# Reading a minibinder interface on a DUF4186 protein

The target, a DUF4186 domain-containing protein from Actinomycetes: MTSSPDPRSLDQLLDALARQPFRARFHLRGRDRATAGLKGPATLRWHAYDLIAKRLAPAEPYKDGRQTPYRGHPVFVAQHATATCCRSCLQRWHGIPKGRTLTRDEHVYVVDVICHWIAREMAGGAFSGQDPCRADPDHEIS

The starting design, an 89-residue minibinder: GKPKITERVEVDGEVLEFVAYLPEGETEEEIEEFNNSAMQQFMNGYEVYMEKKSPKIRKALRSFAKEIYAHKDLLDKDVREMLEEFLNQ

This is the structural model for those sequences.
């Protein structure tokens, strides 16, 4: 069995999630978007892997269903947007059963979903129009 | 135990339960837990409702959302607006 999903398959899944009106509300904005830009994809992947290992992977995660913040880190925002925020979400949207520790392949899959969503958000540029960390070429005029 | 808002519904022989944890002393941590549980439990419940199209689930979810919304002063803007959007349907 393949351990990682096809990128087209991930795009289809993320499109389905984006059609859910309350999932569609999650975007990387403000400080979370700035953090995602500053850290970059490789660092965020490591963070996602570590956070999922600690917070979601156990068979019965501590405070499952009430522990994942919905802001404060790009991974947390992504978890809500992609339904990887709790084991019930994971079962419903991703077919990964509750009641057992995630396998290595499932862990990698969850990280792939999260990172793919973040990459799509950062590529879109829709909400700010400009990178908050980039100097405005006209700043000396005013 | 911890004070909580609970709604239960049985559909097709399965029990669905929605639980949000109320803050006891309104610490930042307890308010965060309330908002996290409210958001996650509501979103999961809404998606189950949309999948099954069950009036029983809708009724339970509406009751759950109203009970959480009664504490709107403790809700973050995003959670409050999500509940308002549903309750206005």
């Amino acid at each position: 069995m393949t351990s990682s999903p096809d990128p087209r398959s991930l795009d289809q899944l993320l499109d389905a999630l984006a059609r859910q009106p309350f999932r569609a509300r999650f975007h990387l904005r403000g400080r979370d978007r700035a953090t995602a830009g500053l850290k970059g994809p490789a660092t965020l992947r490591w963070h996602a892997y570590d956070l999922i290992a600690k917070r979601l992977a156990p068979a019965e995660p501590y405070k499952d269903g009430r522990q994942t913040p919905y802001r404060g880190h790009p991974v947390f925002v992504a978890q809500h947007a992609t339904a990887t925020c709790c084991r019930s979400c994971l079962q419903r949207w991703h077919g990964i059963p509750k009641g057992r520790t995630l396998t290595r392949d499932e862990h990698v899959y969850v990280v792939d979903v999260i990172c793919h969503w973040i990459a799509r958000e950062m590529a879109g540029g829709a909400f700010s129009g400009q990178d908050p960390c980039r100097a405005d070429p006209d700043h000396e005029i005013s | 135990g911890k004070p909580k808002i609970t709604e239960r519904v049985e559909v097709d022989g399965e029990v669905l339960e929605f639980v949000a944890y109320l803050p006891e002393g309104e610490t930042e941590e307890e308010i965060e837990e309330f908002n996290n549980s409210a958001m996650q439990q509501f979103m999961n419940g809404y998606e189950v409702y949309m999948e099954k199209k069950s009036p029983k689930i809708r009724k339970a979810l509406r009751s759950f959302a109203k009970e959480i919304y009664a504490h709107k002063d403790l809700l973050d803007k995003d959670v409050r607006e999500m509940l308002e959007e549903f309750l206005n349907q």

The site on the target combines helical residues, including F22, R23, R25, H80, R92 and W93, with loop residues, including Q20, P21, F26, the stretch from G65 to R71, C85 and C86. It offers both aromatic rings and positive charges. The binder meets it mainly with helix 1, joined by helix 3, a loop and strand 2.

All structures here are computed, and each effect on binding is judged from those models rather than measured. Every round mutates the incumbent, the best design so far, and is compared with it.

## Round 1: N36T, M39W, M43Q

In binder helix 1, N36 hydrogen-bonds to the backbone of target R66, M39 rests on target F26 and Y70, and M43 covers target F22, R23 and F26. Do N36T, M39W and M43Q together raise predicted binding?

They don't; it is about flat, and the incumbent stays. T36 shifts to target Q67 and T68, W39 keeps both aromatic partners, and Q43 retains only R23. New hydrogen bonds from binder Y21 and Q40 to the target loop may offset the lost hydrophobic contact.

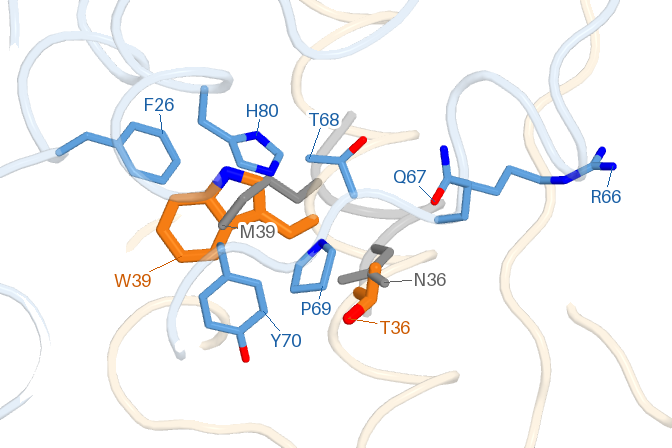
N36T and M39W near target F26, R66 and Y70, with old side chains in gray, new ones in orange and target residues in blue. Here and below, any dashes link polar atoms that lie close in one sampled model; some don't hold up in repeat predictions, and the text doesn't count them.

## Round 2: S37K

Binder S37, in helix 1, lies against target R66. Would the S37K variant be preferred over the incumbent for engaging the target?

No, the incumbent is predicted to bind far better. K37 finds no lasting partner, binder Y21 leaves R66, and binder E33 loses its salt bridge to target K63. A long, positive side chain probably fits poorly beside an arginine.

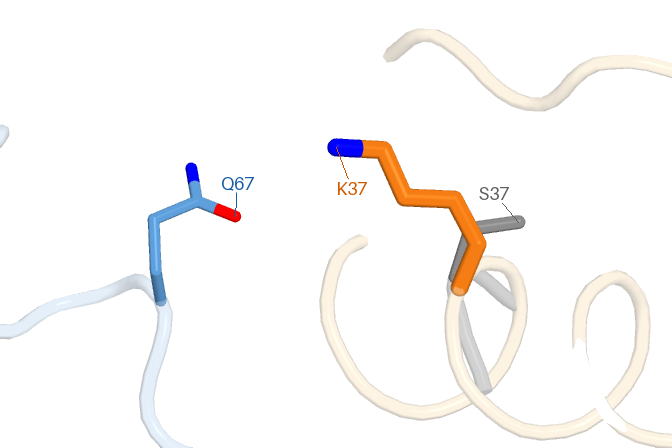
S37K, shown with target Q67.

## Round 3: N36E, M43E, Y46F

Along binder helix 1, N36 bonds to the backbone of target R66, M43 covers target F22, R23 and F26, and Y46 meets target P21 and F22. Do N36E, M43E and Y46F damage the interface?

Yes, predicted binding suffers greatly. The binder cannot be placed reliably, so there are no new contacts to interpret. A charge at 43, against two phenylalanines, is a plausible cause, but no mutation is isolated.

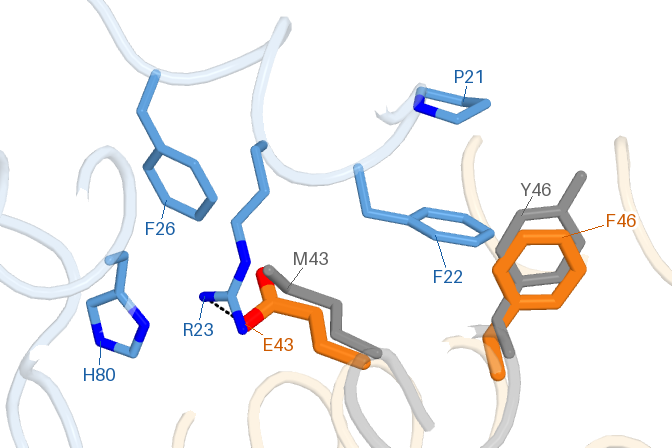
M43E and Y46F with target P21, F22, R23 and F26.

## Round 4: Q40M

Binder Q40, in helix 1, sits among target G65, H80 and C85. Gain, loss or no change from Q40M?

A predicted gain, and the variant becomes the incumbent. M40 keeps those neighbors and also reaches target R66 and T68. Its flexible, nonpolar side chain probably fills this pocket without the cost of burying an amide.

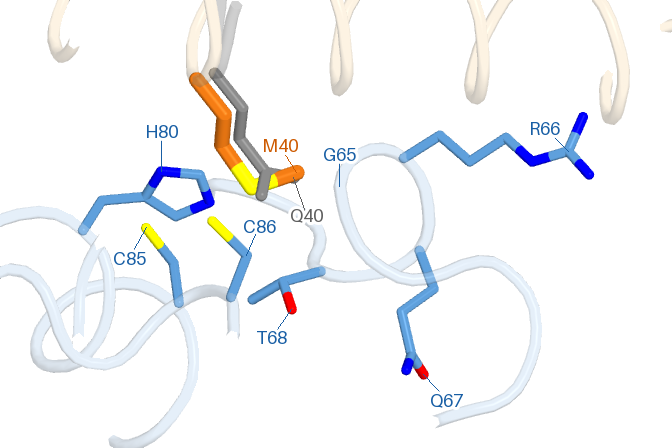
Q40M with target G65, R66, T68, H80 and C85.

## Round 5: Y46W, E47D, E51Q

In binder helix 1, Y46 rests on target P21 and F22. E47 forms a salt bridge with target R23, hydrogen-bonds to R92 and W93, and touches Q20, while E51 forms a salt bridge with R92. Do Y46W, E47D and E51Q raise predicted binding?

They don't; they lower it. W46 trades P21 for Q20, D47 keeps R23 and W93 but loses the backbone hydrogen bond involving R92, and Q51 offers R92 only a hydrogen bond. The weaker hold on R92 or the bulkier ring could be responsible.

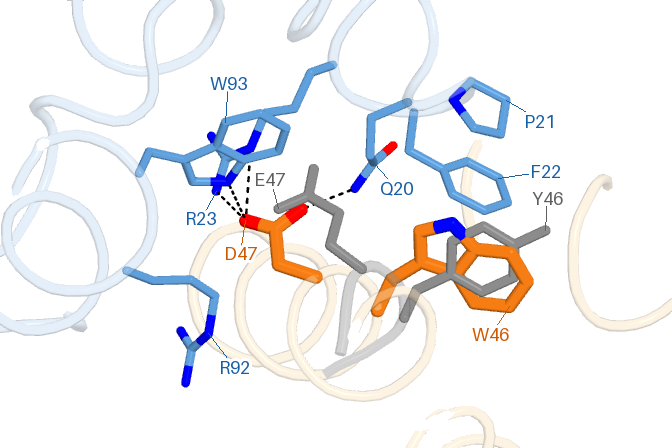
E47D and Y46W with target Q20, P21, F22, R23 and W93.

## Round 6: E32R

Binder E32, in helix 1, only grazes target P69. Would E32R be preferred over the incumbent?

No, the incumbent is expected to bind better. R32 makes no consistent contact, and backbone hydrogen bonds vanish between binder N36 and target R66, and between binder E47 and target R92. The local contacts explain little, though reversing a charge near this positive surface may be unfavorable.

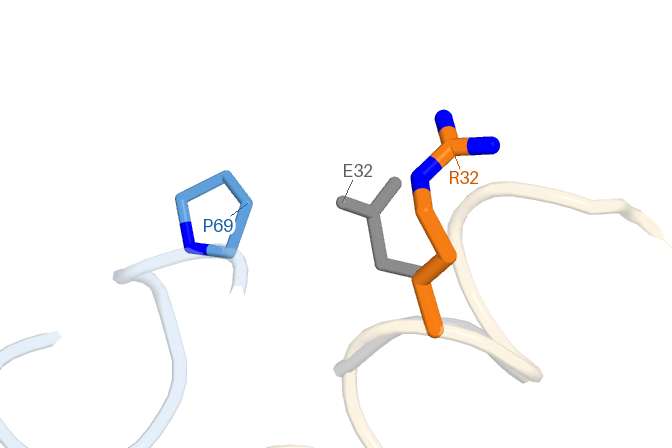
E32R beside target P69.

## Round 7: M40Y

Binder M40 occupies the pocket formed by target G65, R66, T68, H80 and C85. Can you tell whether M40Y damages the interface?

It does; binding likely suffers. Yet Y40 keeps all those neighbors and adds hydrogen bonds to T68 and the backbone of C85, so the contacts don't explain the result. The rigid ring may fit less comfortably than methionine.

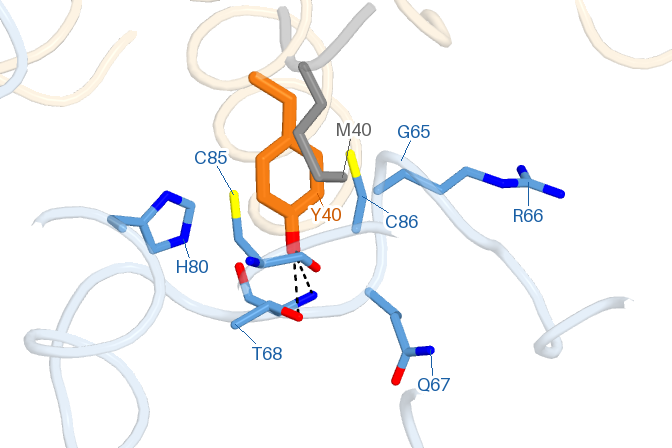
M40Y with target G65, R66, T68, H80 and C85.

## Round 8: E47K, E51D, E85D

Binder E47 and E51, in helix 1, form salt bridges with target R23 and R92 respectively, and E47 also bonds to target W93. Binder E85, in helix 3, touches target F22. Gain, loss or no change from E47K, E51D and E85D?

A large predicted loss, with the binder in a different pose. D51 still pairs with R92, D85 loses steady contact, and K47 lies against F22 with its positive charge near R23. That repulsion is the likeliest cause, though it is not tested alone.

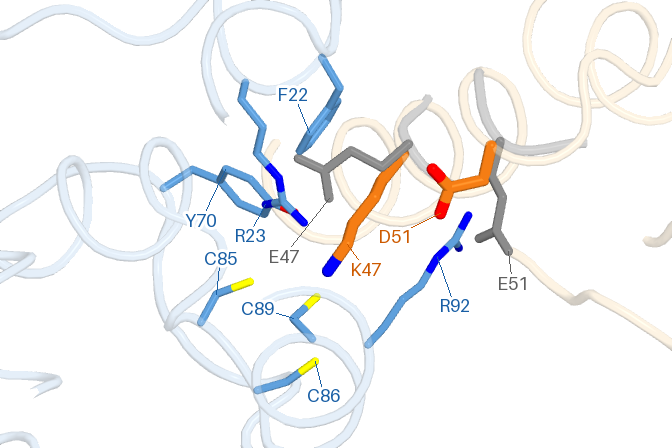
E47K and E51D with target F22, R23 and R92.

## Round 9: E26K, S37A, E47D

Binder E26, in a loop, has no regular target partner. In helix 1, S37 touches target R66, and E47 engages target Q20, R23, R92 and W93. Do E26K, S37A and E47D raise predicted binding?

They do, and all three join M40 in the new incumbent. K26 stays out of contact, A37 still meets R66, and D47 keeps the R23 salt bridge while hydrogen-bonding to Q20 and W93. Binder M40 now reaches target C86, and binder Q41 and N44 bond to the target's G65 backbone and R23, although binder N36 loses its bond to R66.

Helix-favoring alanine and a shorter acid may seat helix 1 more snugly. No single mutation can take the credit, and E47D is also part of the weaker variant in round 5.

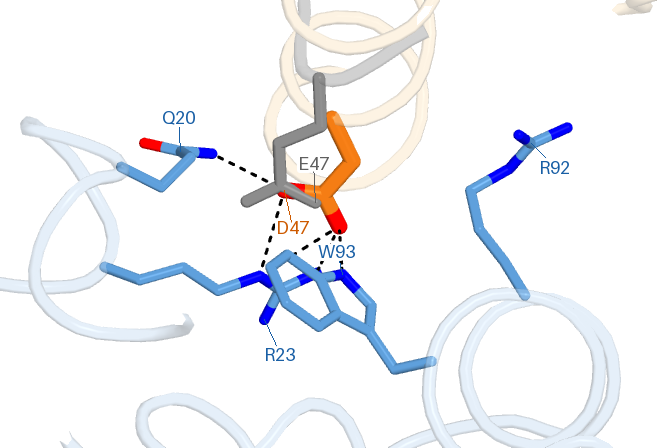
E47D with target Q20, R23, R92 and W93.

## Round 10: E29D, N36G, F86Y

In binder helix 1, E29 brushes target K63 and N36 leans on target R66. Binder F86, in helix 3, just reaches target F22. Would a variant with E29D, N36G and F86Y be preferred over the incumbent?

No, the incumbent is far ahead in predicted binding. Y86 settles against F22, but neither D29 nor G36 holds a target contact. Glycine removes a side chain and tends to destabilize helices, making N36G a reasonable but unproven suspect.

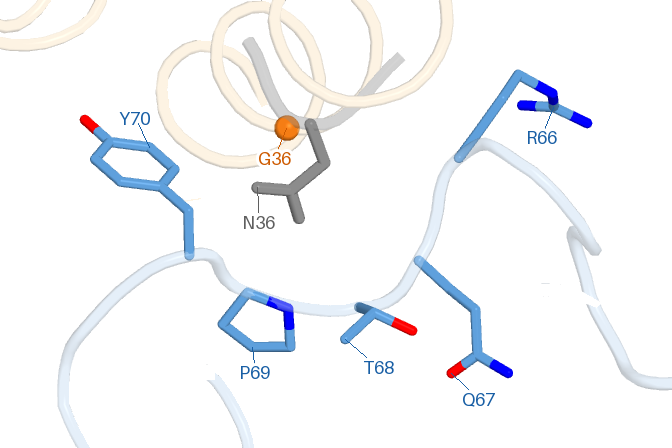
N36G beside the target loop from R66 to Y70.

## Round 11: E14S

Binder E14, on strand 2, forms a salt bridge with target R92. Does E14S damage the interface?

No, binding likely holds, and the incumbent stays. S14 has no steady partner, while binder F86 gains contact with target F22. The bridge may be dispensable because binder E51 also pairs with R92.

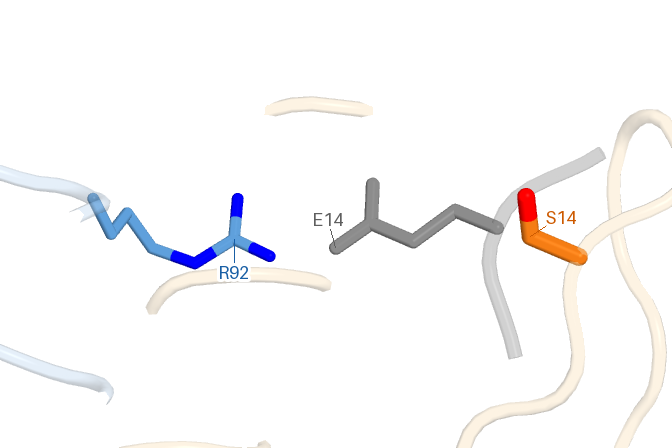
E14S near target R92.

## Round 12: M40W

Binder M40 now contacts target G65, R66, T68, H80, C85 and C86. Gain, loss or no change from M40W?

A large loss in predicted binding. W40 keeps only R66 and C86, while binder E33 parts from target K63 and binder Y21 from R66. The indole appears too large for the pocket and may disturb the neighboring interface.

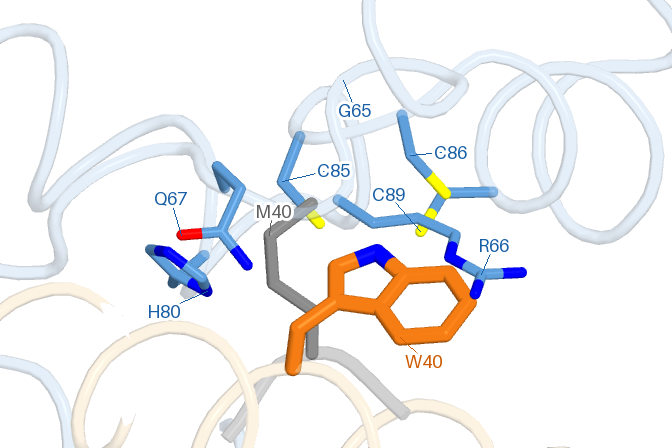
M40W with target G65, R66, H80, C85 and C86.

## Round 13: E81D

Binder E81, in helix 3, makes glancing contact with target R25. Does E81D raise predicted binding?

It doesn't; binding is about level, and the incumbent stays. D81 is just as marginal to R25, and keeping the charge at a peripheral position probably changes little. Contacts of binder E33 with target R66 and binder M50 with target P21 lapse without evident cost.

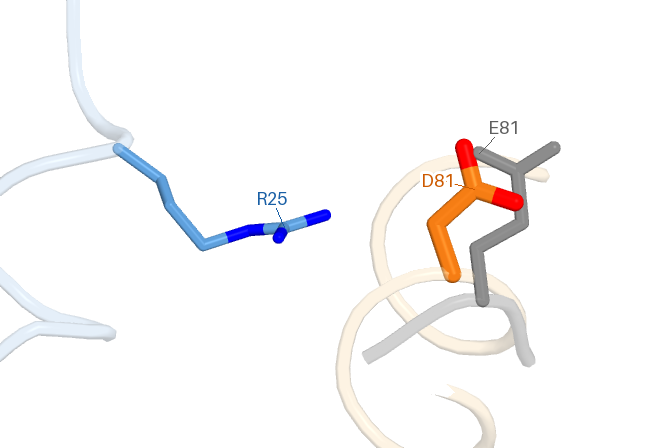
E81D near target R25.

## Round 14: N36Q

Binder N36 leans on target R66 from helix 1. Would N36Q be preferred over the incumbent?

No; neither is predicted to bind appreciably better, so N36 remains. Q36 leaves R66 and lies along target Q67, T68, P69 and Y70, while binder M40 loses target C86. This looks like an even exchange, suggesting that the loop accepts more than one neutral polar side chain here.

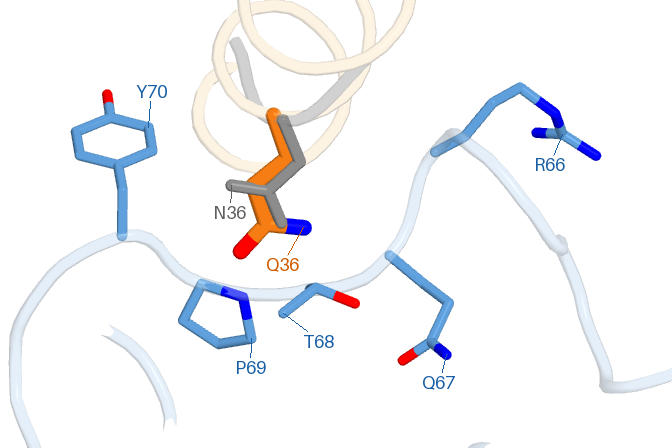
N36Q with target R66, Q67, T68, P69 and Y70.

## Round 15: D76F

Binder D76, in a loop, touches and hydrogen-bonds to target Y70 and forms a salt bridge with target R71. Does D76F harm the interface?

Yes, binding is expected to weaken. F76 still lies against Y70 but can make neither polar interaction. Contact between the rings apparently does not repay their loss.

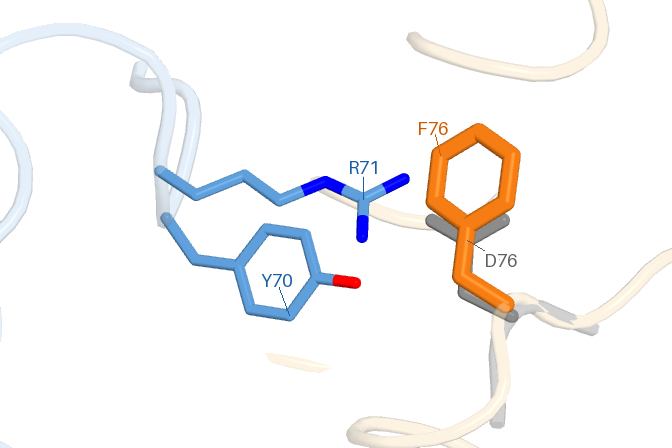
D76F with target Y70 and R71.

## Round 16: M40Y

With K26, A37 and D47 in place, binder M40 contacts target G65, R66, T68, H80, C85 and C86. Gain, loss or no change from M40Y in this setting?

A predicted loss. Y40 retains only R66 and C86, as tryptophan does, and binder Y21 and E33 lose contacts with R66. Taken with rounds 7 and 12, this suggests that the pocket suits a slim, flexible chain better than a large ring.

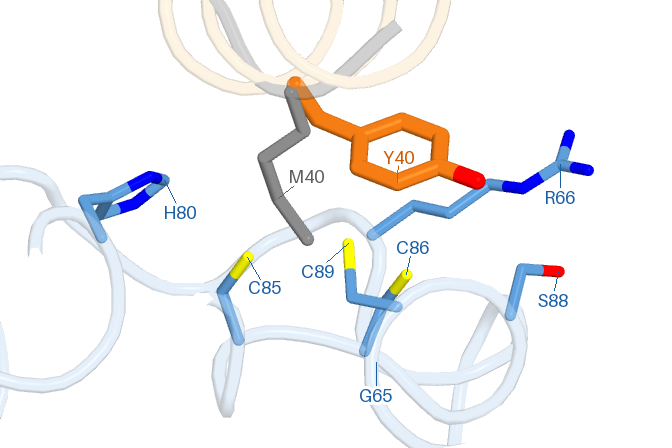
M40Y with target G65, R66, H80, C85 and C86.

## Round 17: D47T

Binder D47, in helix 1, forms a salt bridge with target R23 and hydrogen-bonds to target Q20 and W93. Does D47T raise predicted binding?

It doesn't; it lowers it sharply. T47 hydrogen-bonds to R23 and touches W93, but the salt bridge and the bonds to Q20 and W93 are gone. Binder N44 also loses R23, and binder M43 loses target F26. A negative charge here probably anchors the surrounding contacts.

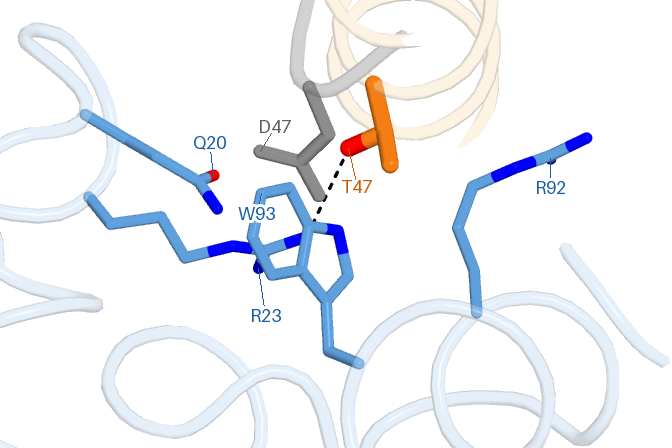
D47T with target Q20, R23 and W93.

## The final design and what the target wants

The best design overall comes from round 9 and carries E26K, S37A, Q40M and E47D. It is predicted to bind far better than the start, with a confidently modelled interface.

Its sequence: GKPKITERVEVDGEVLEFVAYLPEGKTEEEIEEFNNAAMMQFMNGYDVYMEKKSPKIRKALRSFAKEIYAHKDLLDKDVREMLEEFLNQ

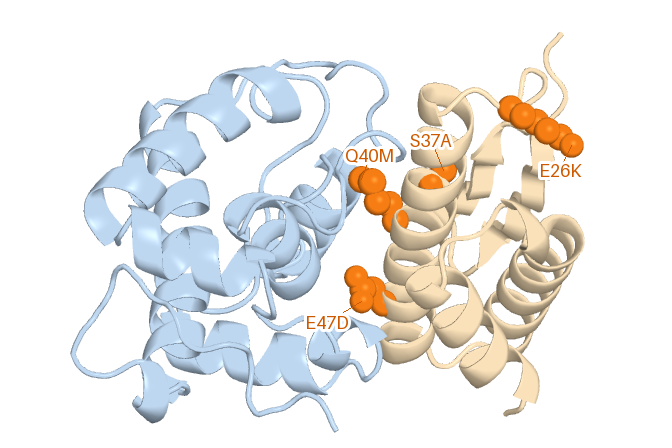
The final complex, with the target in pale blue, the binder in pale orange and side chains that differ from the start as orange spheres.

The predictions favor a binder whose helix 1 carries most of the interface. Position 40 does best with methionine in the pocket by target G65, T68, H80 and C85. Position 47 needs an acid facing target R23 and W93, and position 37 appears to need a small residue beside target R66. Outside the helix, aspartate at 76 suits target Y70 and R71.

Binder M39, F42, M43, Y46, V79 and M82 cover the target's aromatic F22, F26 and Y70, and E33 and E51 pair with its positive side chains, though none of these is tested alone. There is more freedom at binder positions 14 and 81, and position 36 accepts asparagine or glutamine.

The models argue against large aromatics at 40, added positive charge at 32 or 37, and removing the acid at 47 or 76. Glycine at 36 and an acid at 43 are also suspect, though each appears only alongside other mutations.